The binder covers a patch of a bacterial lipoprotein where a sheet bearing aromatic and other nonpolar side chains is bordered by charged loops. It is an 82-residue minibinder that meets this surface mainly with three strands, the first running alongside an extended loop of the target.

Target sequence: MKNTRLPLWLFAAALTACTVTLPPPSPPAARAPQAPAGPAAQARERATPIPPHDIDIAADCQRTEEDGFREDAHMRVASNDVRSLSWKLWVGRHGSCHFDLTEFRQVRKTPHIELRAIDGSGCTLMVWQDPRRVTLAHAHCEQHCTPGIYEQAWPVLFDPRSGACAQIR

Starting binder sequence: EEKAYSLVLGKNGKIAYIALIHKNGDKIEVFLYIKDRNKDVIKKYLDELKKNIEENPDFSEEEREALTAVYEKQKEKYEKLQ

All structures and outcomes here are computed, so each verdict reflects a prediction and not an experiment. Every edit is to the binder, and each variant is made from the running best and compared with it.

Q: Is G13A predicted to weaken or strengthen binding to the target?

A: Neither; it's steady. Glycine in this binder loop only brushes the target's I168 and R169, and alanine still brushes I168. The extra methyl seems to find little to do, and the edit is dropped.

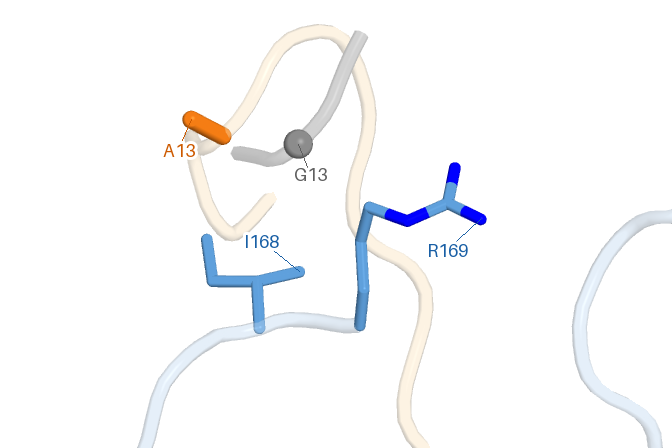
G13A near target I168 and R169, with the old side chain in gray, the new one in orange and target residues in blue. Here and below, any dashes link polar atoms that lie close in one sampled model; the text goes by what most predictions agree on, which may be fewer bonds.

Q: Is K27R a gain, a loss or neutral for predicted binding?

A: Neutral. On the third strand, lysine grazes the target's T21, while arginine has no lasting partner. The binder moves and its I15 leaves the target's W154, at no evident cost. The edit is not kept.

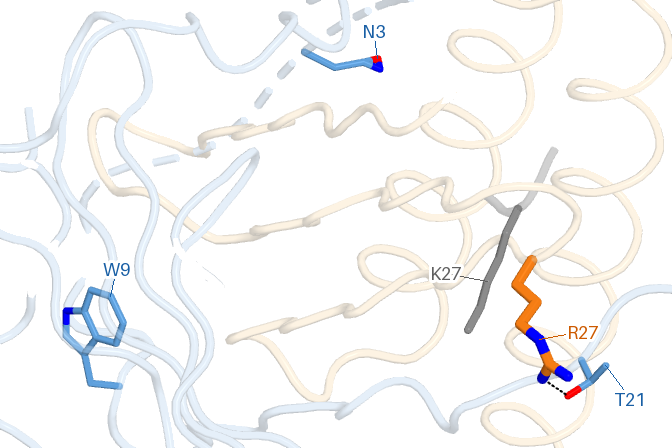
K27R with target N3, W9 and T21.

Q: Is K35R expected to be harmful or helpful?

A: Helpful, apparently. The lysine in this binder loop forms a salt bridge with the target's E65 and lies against W154. Arginine keeps both and also reaches the target's D67 and F69. Its broad, flat charged group probably suits a site where acids sit beside aromatic rings. This variant becomes the running best.

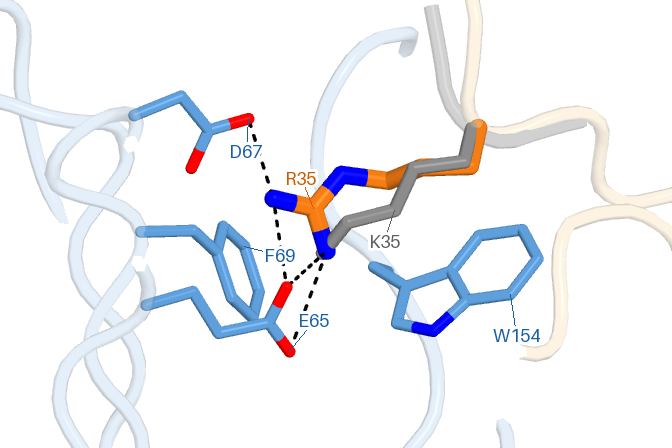
K35R with target E65, D67, F69 and W154.

Q: Does the K14R, A16M variant weaken or strengthen the modelled association with the target?

A: It does neither. On the second strand, arginine trades lysine's faint contact with the target's I168 for a salt bridge with E65. Methionine, like alanine, only skims the target's W154. The binder repositions, the new charge pair brings no net benefit, and neither edit stays.

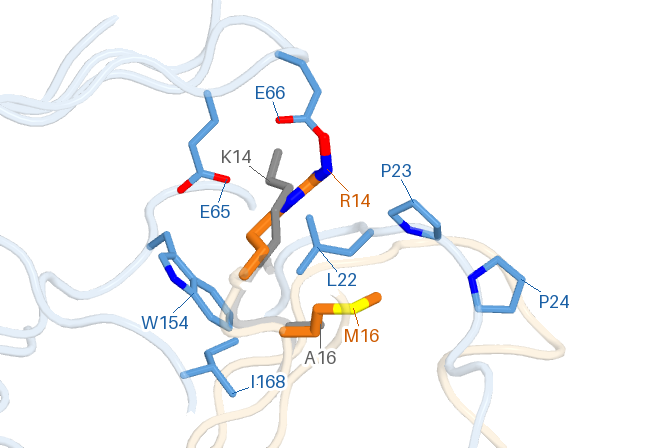
K14R and A16M near target E65, E66, W154 and I168, with the old binder laid onto the new pose.

Q: Is predicted binding increased, decreased or unchanged by V8D with Y33I?

A: Decreased. The third-strand tyrosine rests against the target's A137, H138, W154 and P155 and hydrogen bonds to the H138 backbone; isoleucine keeps only P155. On the first strand, valine's contact with the target's R133 gives way to aspartate's salt bridges with R132 and R133, close to the like-charged D130. The lost ring is a plausible cause, though the edits are not separated. Both are dropped.

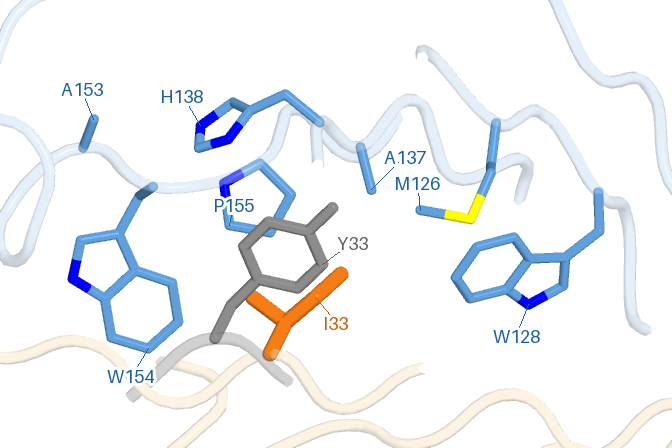
Y33I with target A137, H138, W154 and P155.

Q: Are E2Y, K3W and Y5L together predicted to weaken or strengthen binding?

A: They weaken it greatly. All lie on the first strand. Tyrosine at position 2 touches the target's R108 but cannot replace glutamate's salt bridge. Tryptophan, like lysine, hardly reaches the target's P111, and leucine at position 5 keeps P49 but loses T48. The binder shifts, and the blame cannot be apportioned. None is kept.

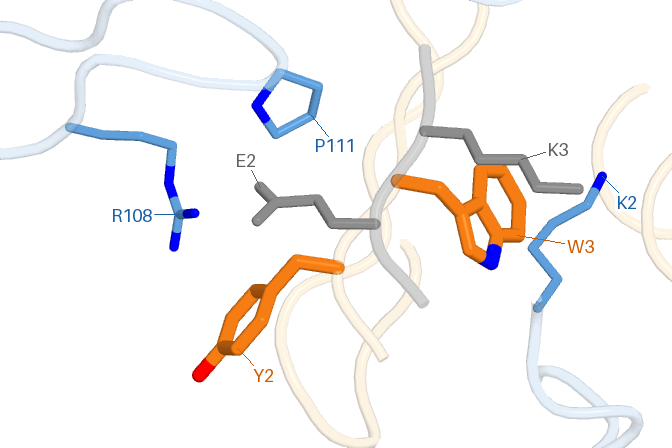
E2Y and K3W near target R108 and P111, with the old binder laid onto the new pose.

Q: Is the A4V, G13Q, F31Y variant a predicted gain, loss or neutral change?

A: A loss. Valine keeps alanine's backbone pairing with the target's I50, glutamine still grazes I168, and tyrosine covers M126 and A139 as phenylalanine did. The binder moves and its H22 leaves the target's P111, but the contacts offer no clear explanation. The edits are discarded.

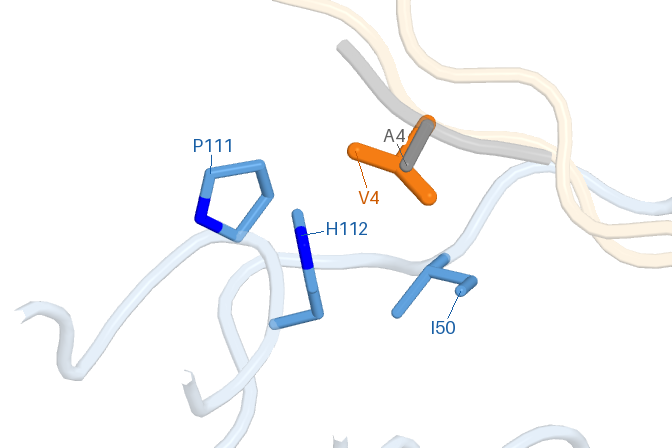
A4V with target I50, P111 and H112, the old binder laid onto the new pose.

Q: Is G10E with I34L expected to be harmful or helpful?

A: Helpful, apparently. Glycine on the first strand has no steady partner, whereas glutamate forms salt bridges with the target's R132 and R133 and touches I168. Position 34 only skims the target's W154 either way. An acid facing neighbouring arginines is the likelier source of the gain, though it is not tested alone. Both edits enter the running best.

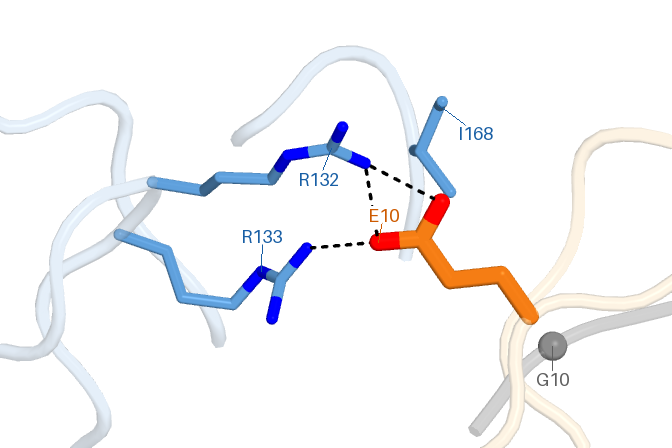
G10E with target R132, R133 and I168, the old binder laid onto the new pose.

Q: Does the E2T, G13E, I18V variant weaken or strengthen the modelled association?

A: It weakens it. Threonine keeps the target's P111 but loses the salt bridge to R108. On the second strand, the shorter valine keeps the target's W128 and W154 but loses L157, while position 13 remains marginal. Either lost contact could matter, as could the binder's shift. The running best stands.

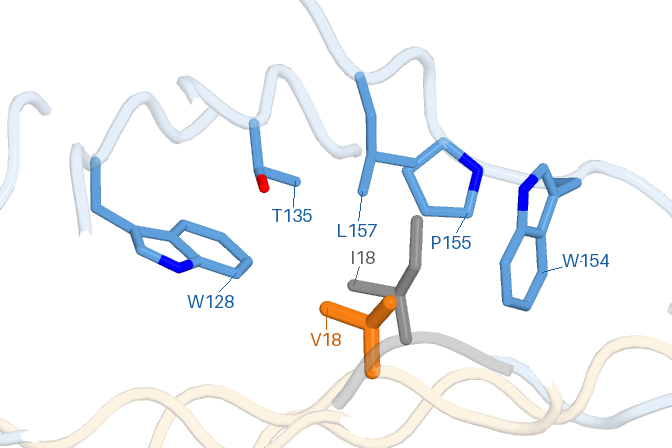
I18V with target W128, W154 and L157.

Q: Is predicted binding increased, decreased or unchanged by V8D with N52E?

A: Unchanged. Aspartate pairs with the target's R132 and R133, but the binder's E10 loses those same partners, which suggests one acid merely replaces another. On the first helix, glutamate keeps asparagine's contacts with the target's R46 and A47 but loses the hydrogen bond to the E45 backbone. The variant is set aside.

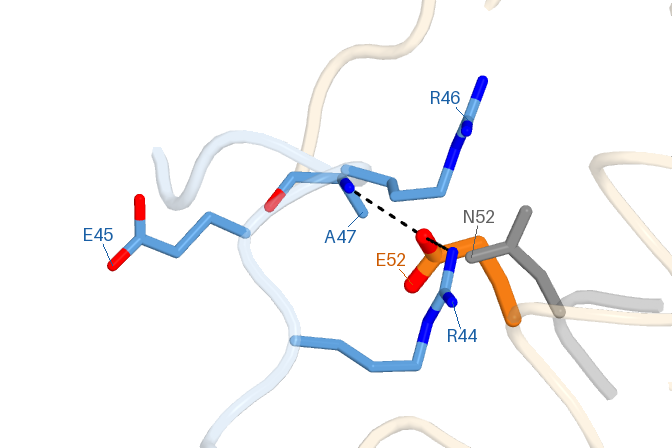
N52E with target R44, E45, R46 and A47.

Q: Is Y33P predicted to weaken or strengthen binding?

A: It weakens it greatly. Proline retains only the target's P155, giving up A137, W154 and H138 with its hydrogen bond, and the binder shifts. This lone edit shows that the position matters. The missing ring probably contributes, and proline, lacking a backbone NH, may also disturb the strand. Tyrosine stays.

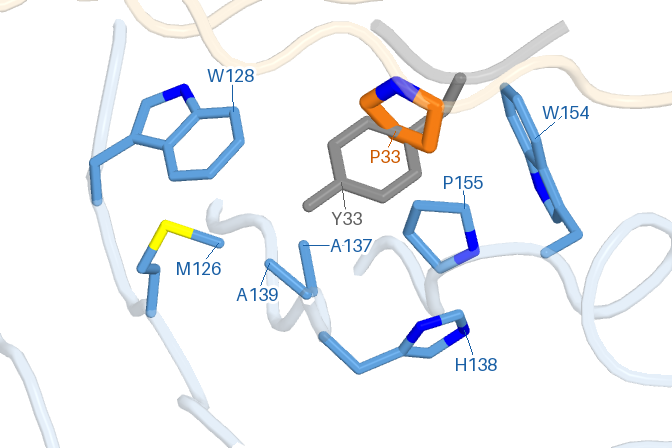
Y33P with target A137, H138, W154 and P155.

Q: Is the L9K, N52E, A66L variant a predicted gain, loss or neutral change?

A: A gain. On the first strand, leucine has no steady partner, whereas lysine forms a salt bridge with the target's E45. Glutamate at position 52 gives up asparagine's contacts with the target's E45, R46 and A47 to pair with R44. On the second helix, position 66 moves from the target's L22 to A47 as the binder resettles. Matching this loop's charges may be what helps, but the credit cannot be divided. All three edits join the running best.

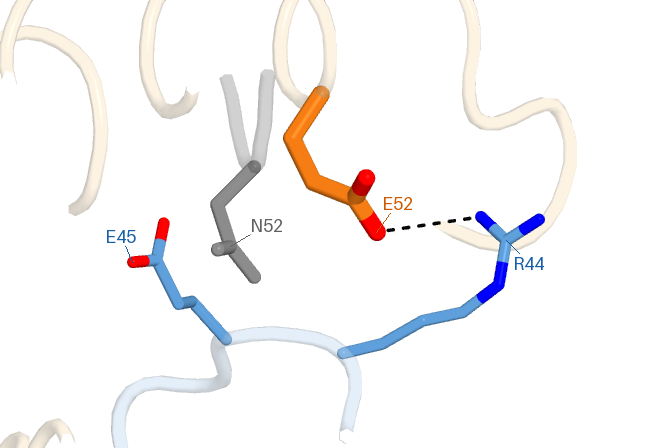
N52E with target R44 and E45, the old binder laid onto the new pose.

Q: Is E2M expected to be harmful or helpful?

A: Very harmful, apparently. Methionine touches the target's R108, P111 and H112, but has no charge to sustain glutamate's salt bridge with R108. The binder shifts, and its K9 and Y17 lose contacts with the target's E45. This single edit suggests that nonpolar contact cannot stand in for the charge pair. Glutamate stays.

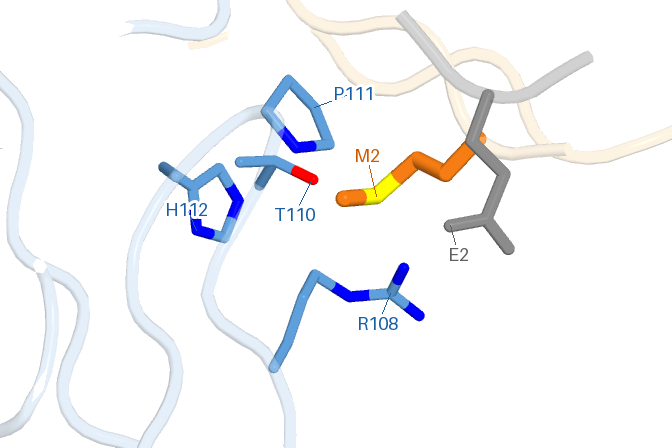
E2M with target R108, T110, P111 and H112.

Q: Does the E2L, F31L, R35K variant weaken or strengthen the modelled association?

A: It weakens it greatly. Leucine at position 2 loses the target's R108 and P111 altogether. Leucine at 31 keeps the target's M126 and A139, and lysine at 35 pairs with E65 where arginine pairs with D67. Earlier single edits cast suspicion on positions 2 and 35, but their shares are unknown. None is kept.

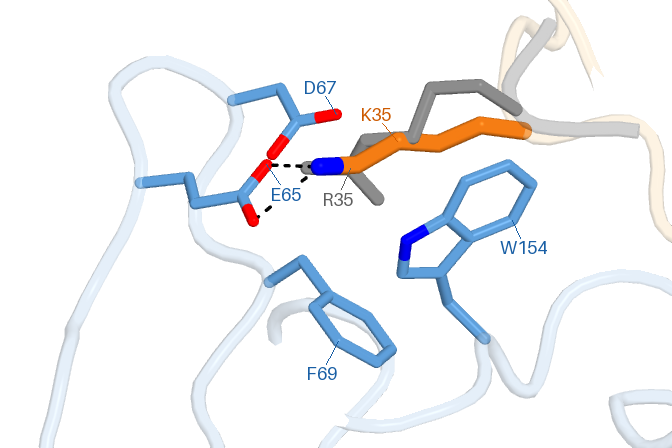
R35K with target E65, D67, F69 and W154.

Q: Is predicted binding increased, decreased or unchanged by H22E?

A: Unchanged. The second-strand histidine lies against the target's P111 and H112. Glutamate gains a hydrogen bond to H112 but leaves P111 and approaches the target's acidic E114. These effects may cancel, and the edit is not adopted.

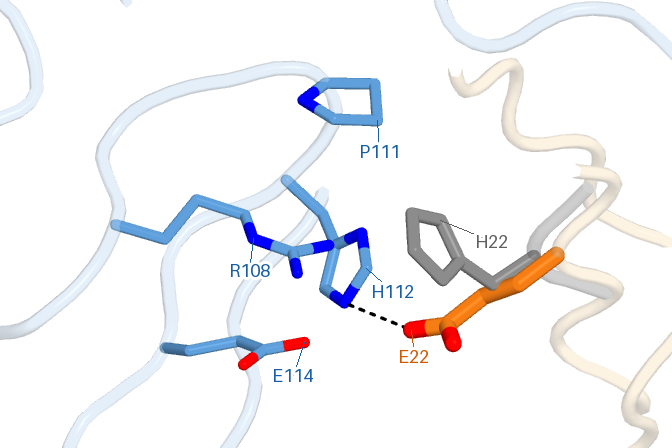
H22E with target P111, H112 and E114.

Q: Are A4M, K9W and Y33V together predicted to weaken or strengthen binding?

A: They weaken it. Methionine preserves alanine's contacts with the target's I50 and P111. Tryptophan touches the target's E45 without lysine's salt bridge, and valine keeps W154 and P155 but loses A137 and H138. The binder's E2 and R35 also lose their salt bridges. Several causes are possible, and the variant is dropped.

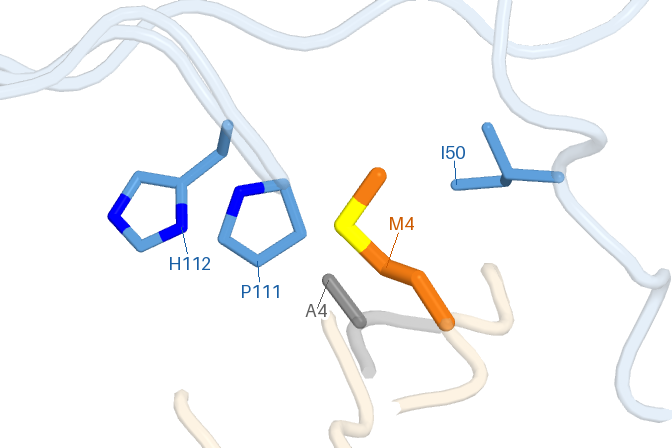
A4M with target I50, P111 and H112.

Q: Is the I18V, L34I, N38S variant a predicted gain, loss or neutral change?

A: Neutral. Valine keeps the target's W154 and again loses L157. Position 34 still only skims W154, and loop position 38 has no lasting partner either way. Tolerance of I18V here hints that the earlier loss with E2T and G13E arose outside position 18. The edits are not retained.

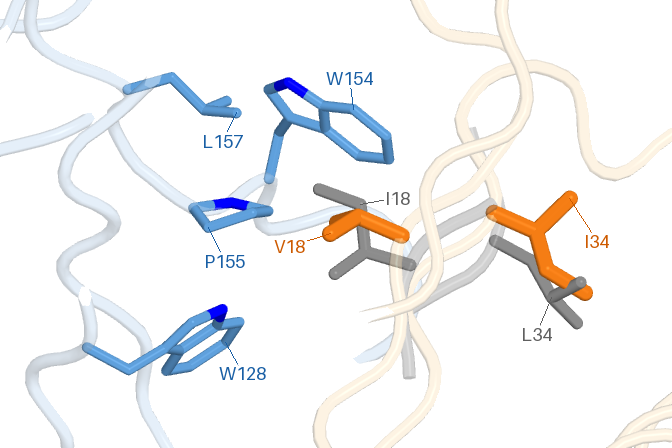
I18V and L34I with target W128, W154, P155 and L157.

Q: Is Y5F with F59L expected to be harmful or helpful?

A: Neither, apparently. Phenylalanine keeps tyrosine's contacts with the target's T48 and P49, though not A47, so the hydroxyl seems dispensable. Leucine in the loop between the binder's helices only grazes the target's R46, which phenylalanine rests against. The running best is unchanged.

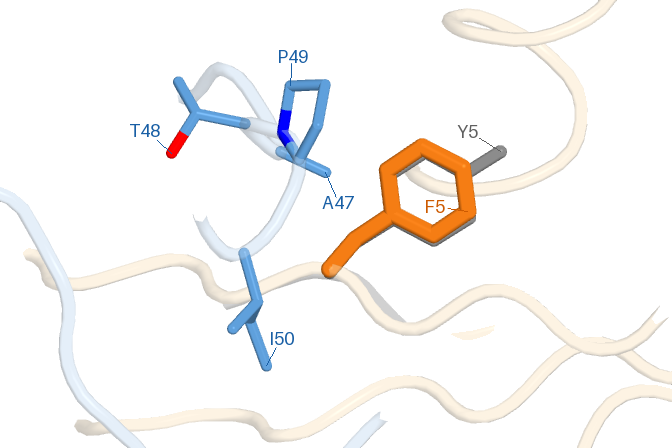
Y5F with target A47, T48, P49 and I50.

The best design overall carries L9K, G10E, I34L, K35R, N52E and A66L. It is predicted to bind far better than the starting design, with a confidently modelled interface.

Final binder sequence: EEKAYSLVKEKNGKIAYIALIHKNGDKIEVFLYLRDRNKDVIKKYLDELKKEIEENPDFSEEERELLTAVYEKQKEKYEKLQ

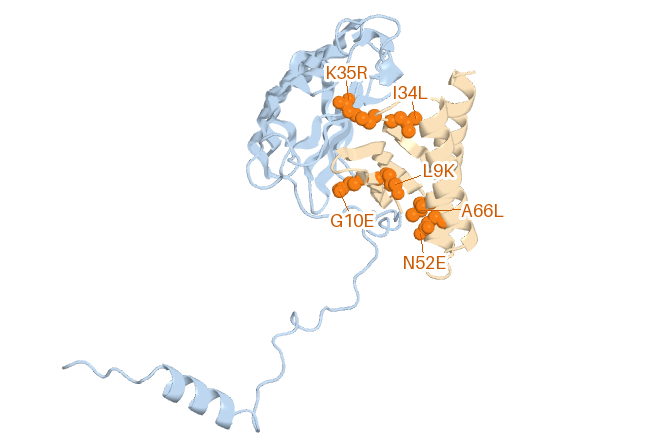
The final complex, with the target in pale blue, the binder in pale orange and side chains that differ from the start as orange spheres.

The predictions favor a binder whose first strand pairs with the backbone of the target's T48 and I50, and whose sheet lays nonpolar side chains at positions 18, 20 and 31 over the target's M126, A139, W154 and L157. Binder position 33 appears to want tyrosine, reaching the target's H138 backbone and W154.

Around that core they favor matched charges. Single edits support glutamate at binder position 2 for the target's R108, and arginine at 35 for the patch around D67 and W154. Grouped edits support, less directly, glutamate at 10 for the target's R132 and R133, lysine at 9 for E45, and glutamate at 52 for R44.

The predictions argue against uncharged residues at binder position 2 and against proline or branched aliphatic residues at 33, since every variant carrying one fares worse. A second acid competing for the target's R132 and R133 brings no evident benefit, nor do conservative edits at the marginal binder positions 13 and 27.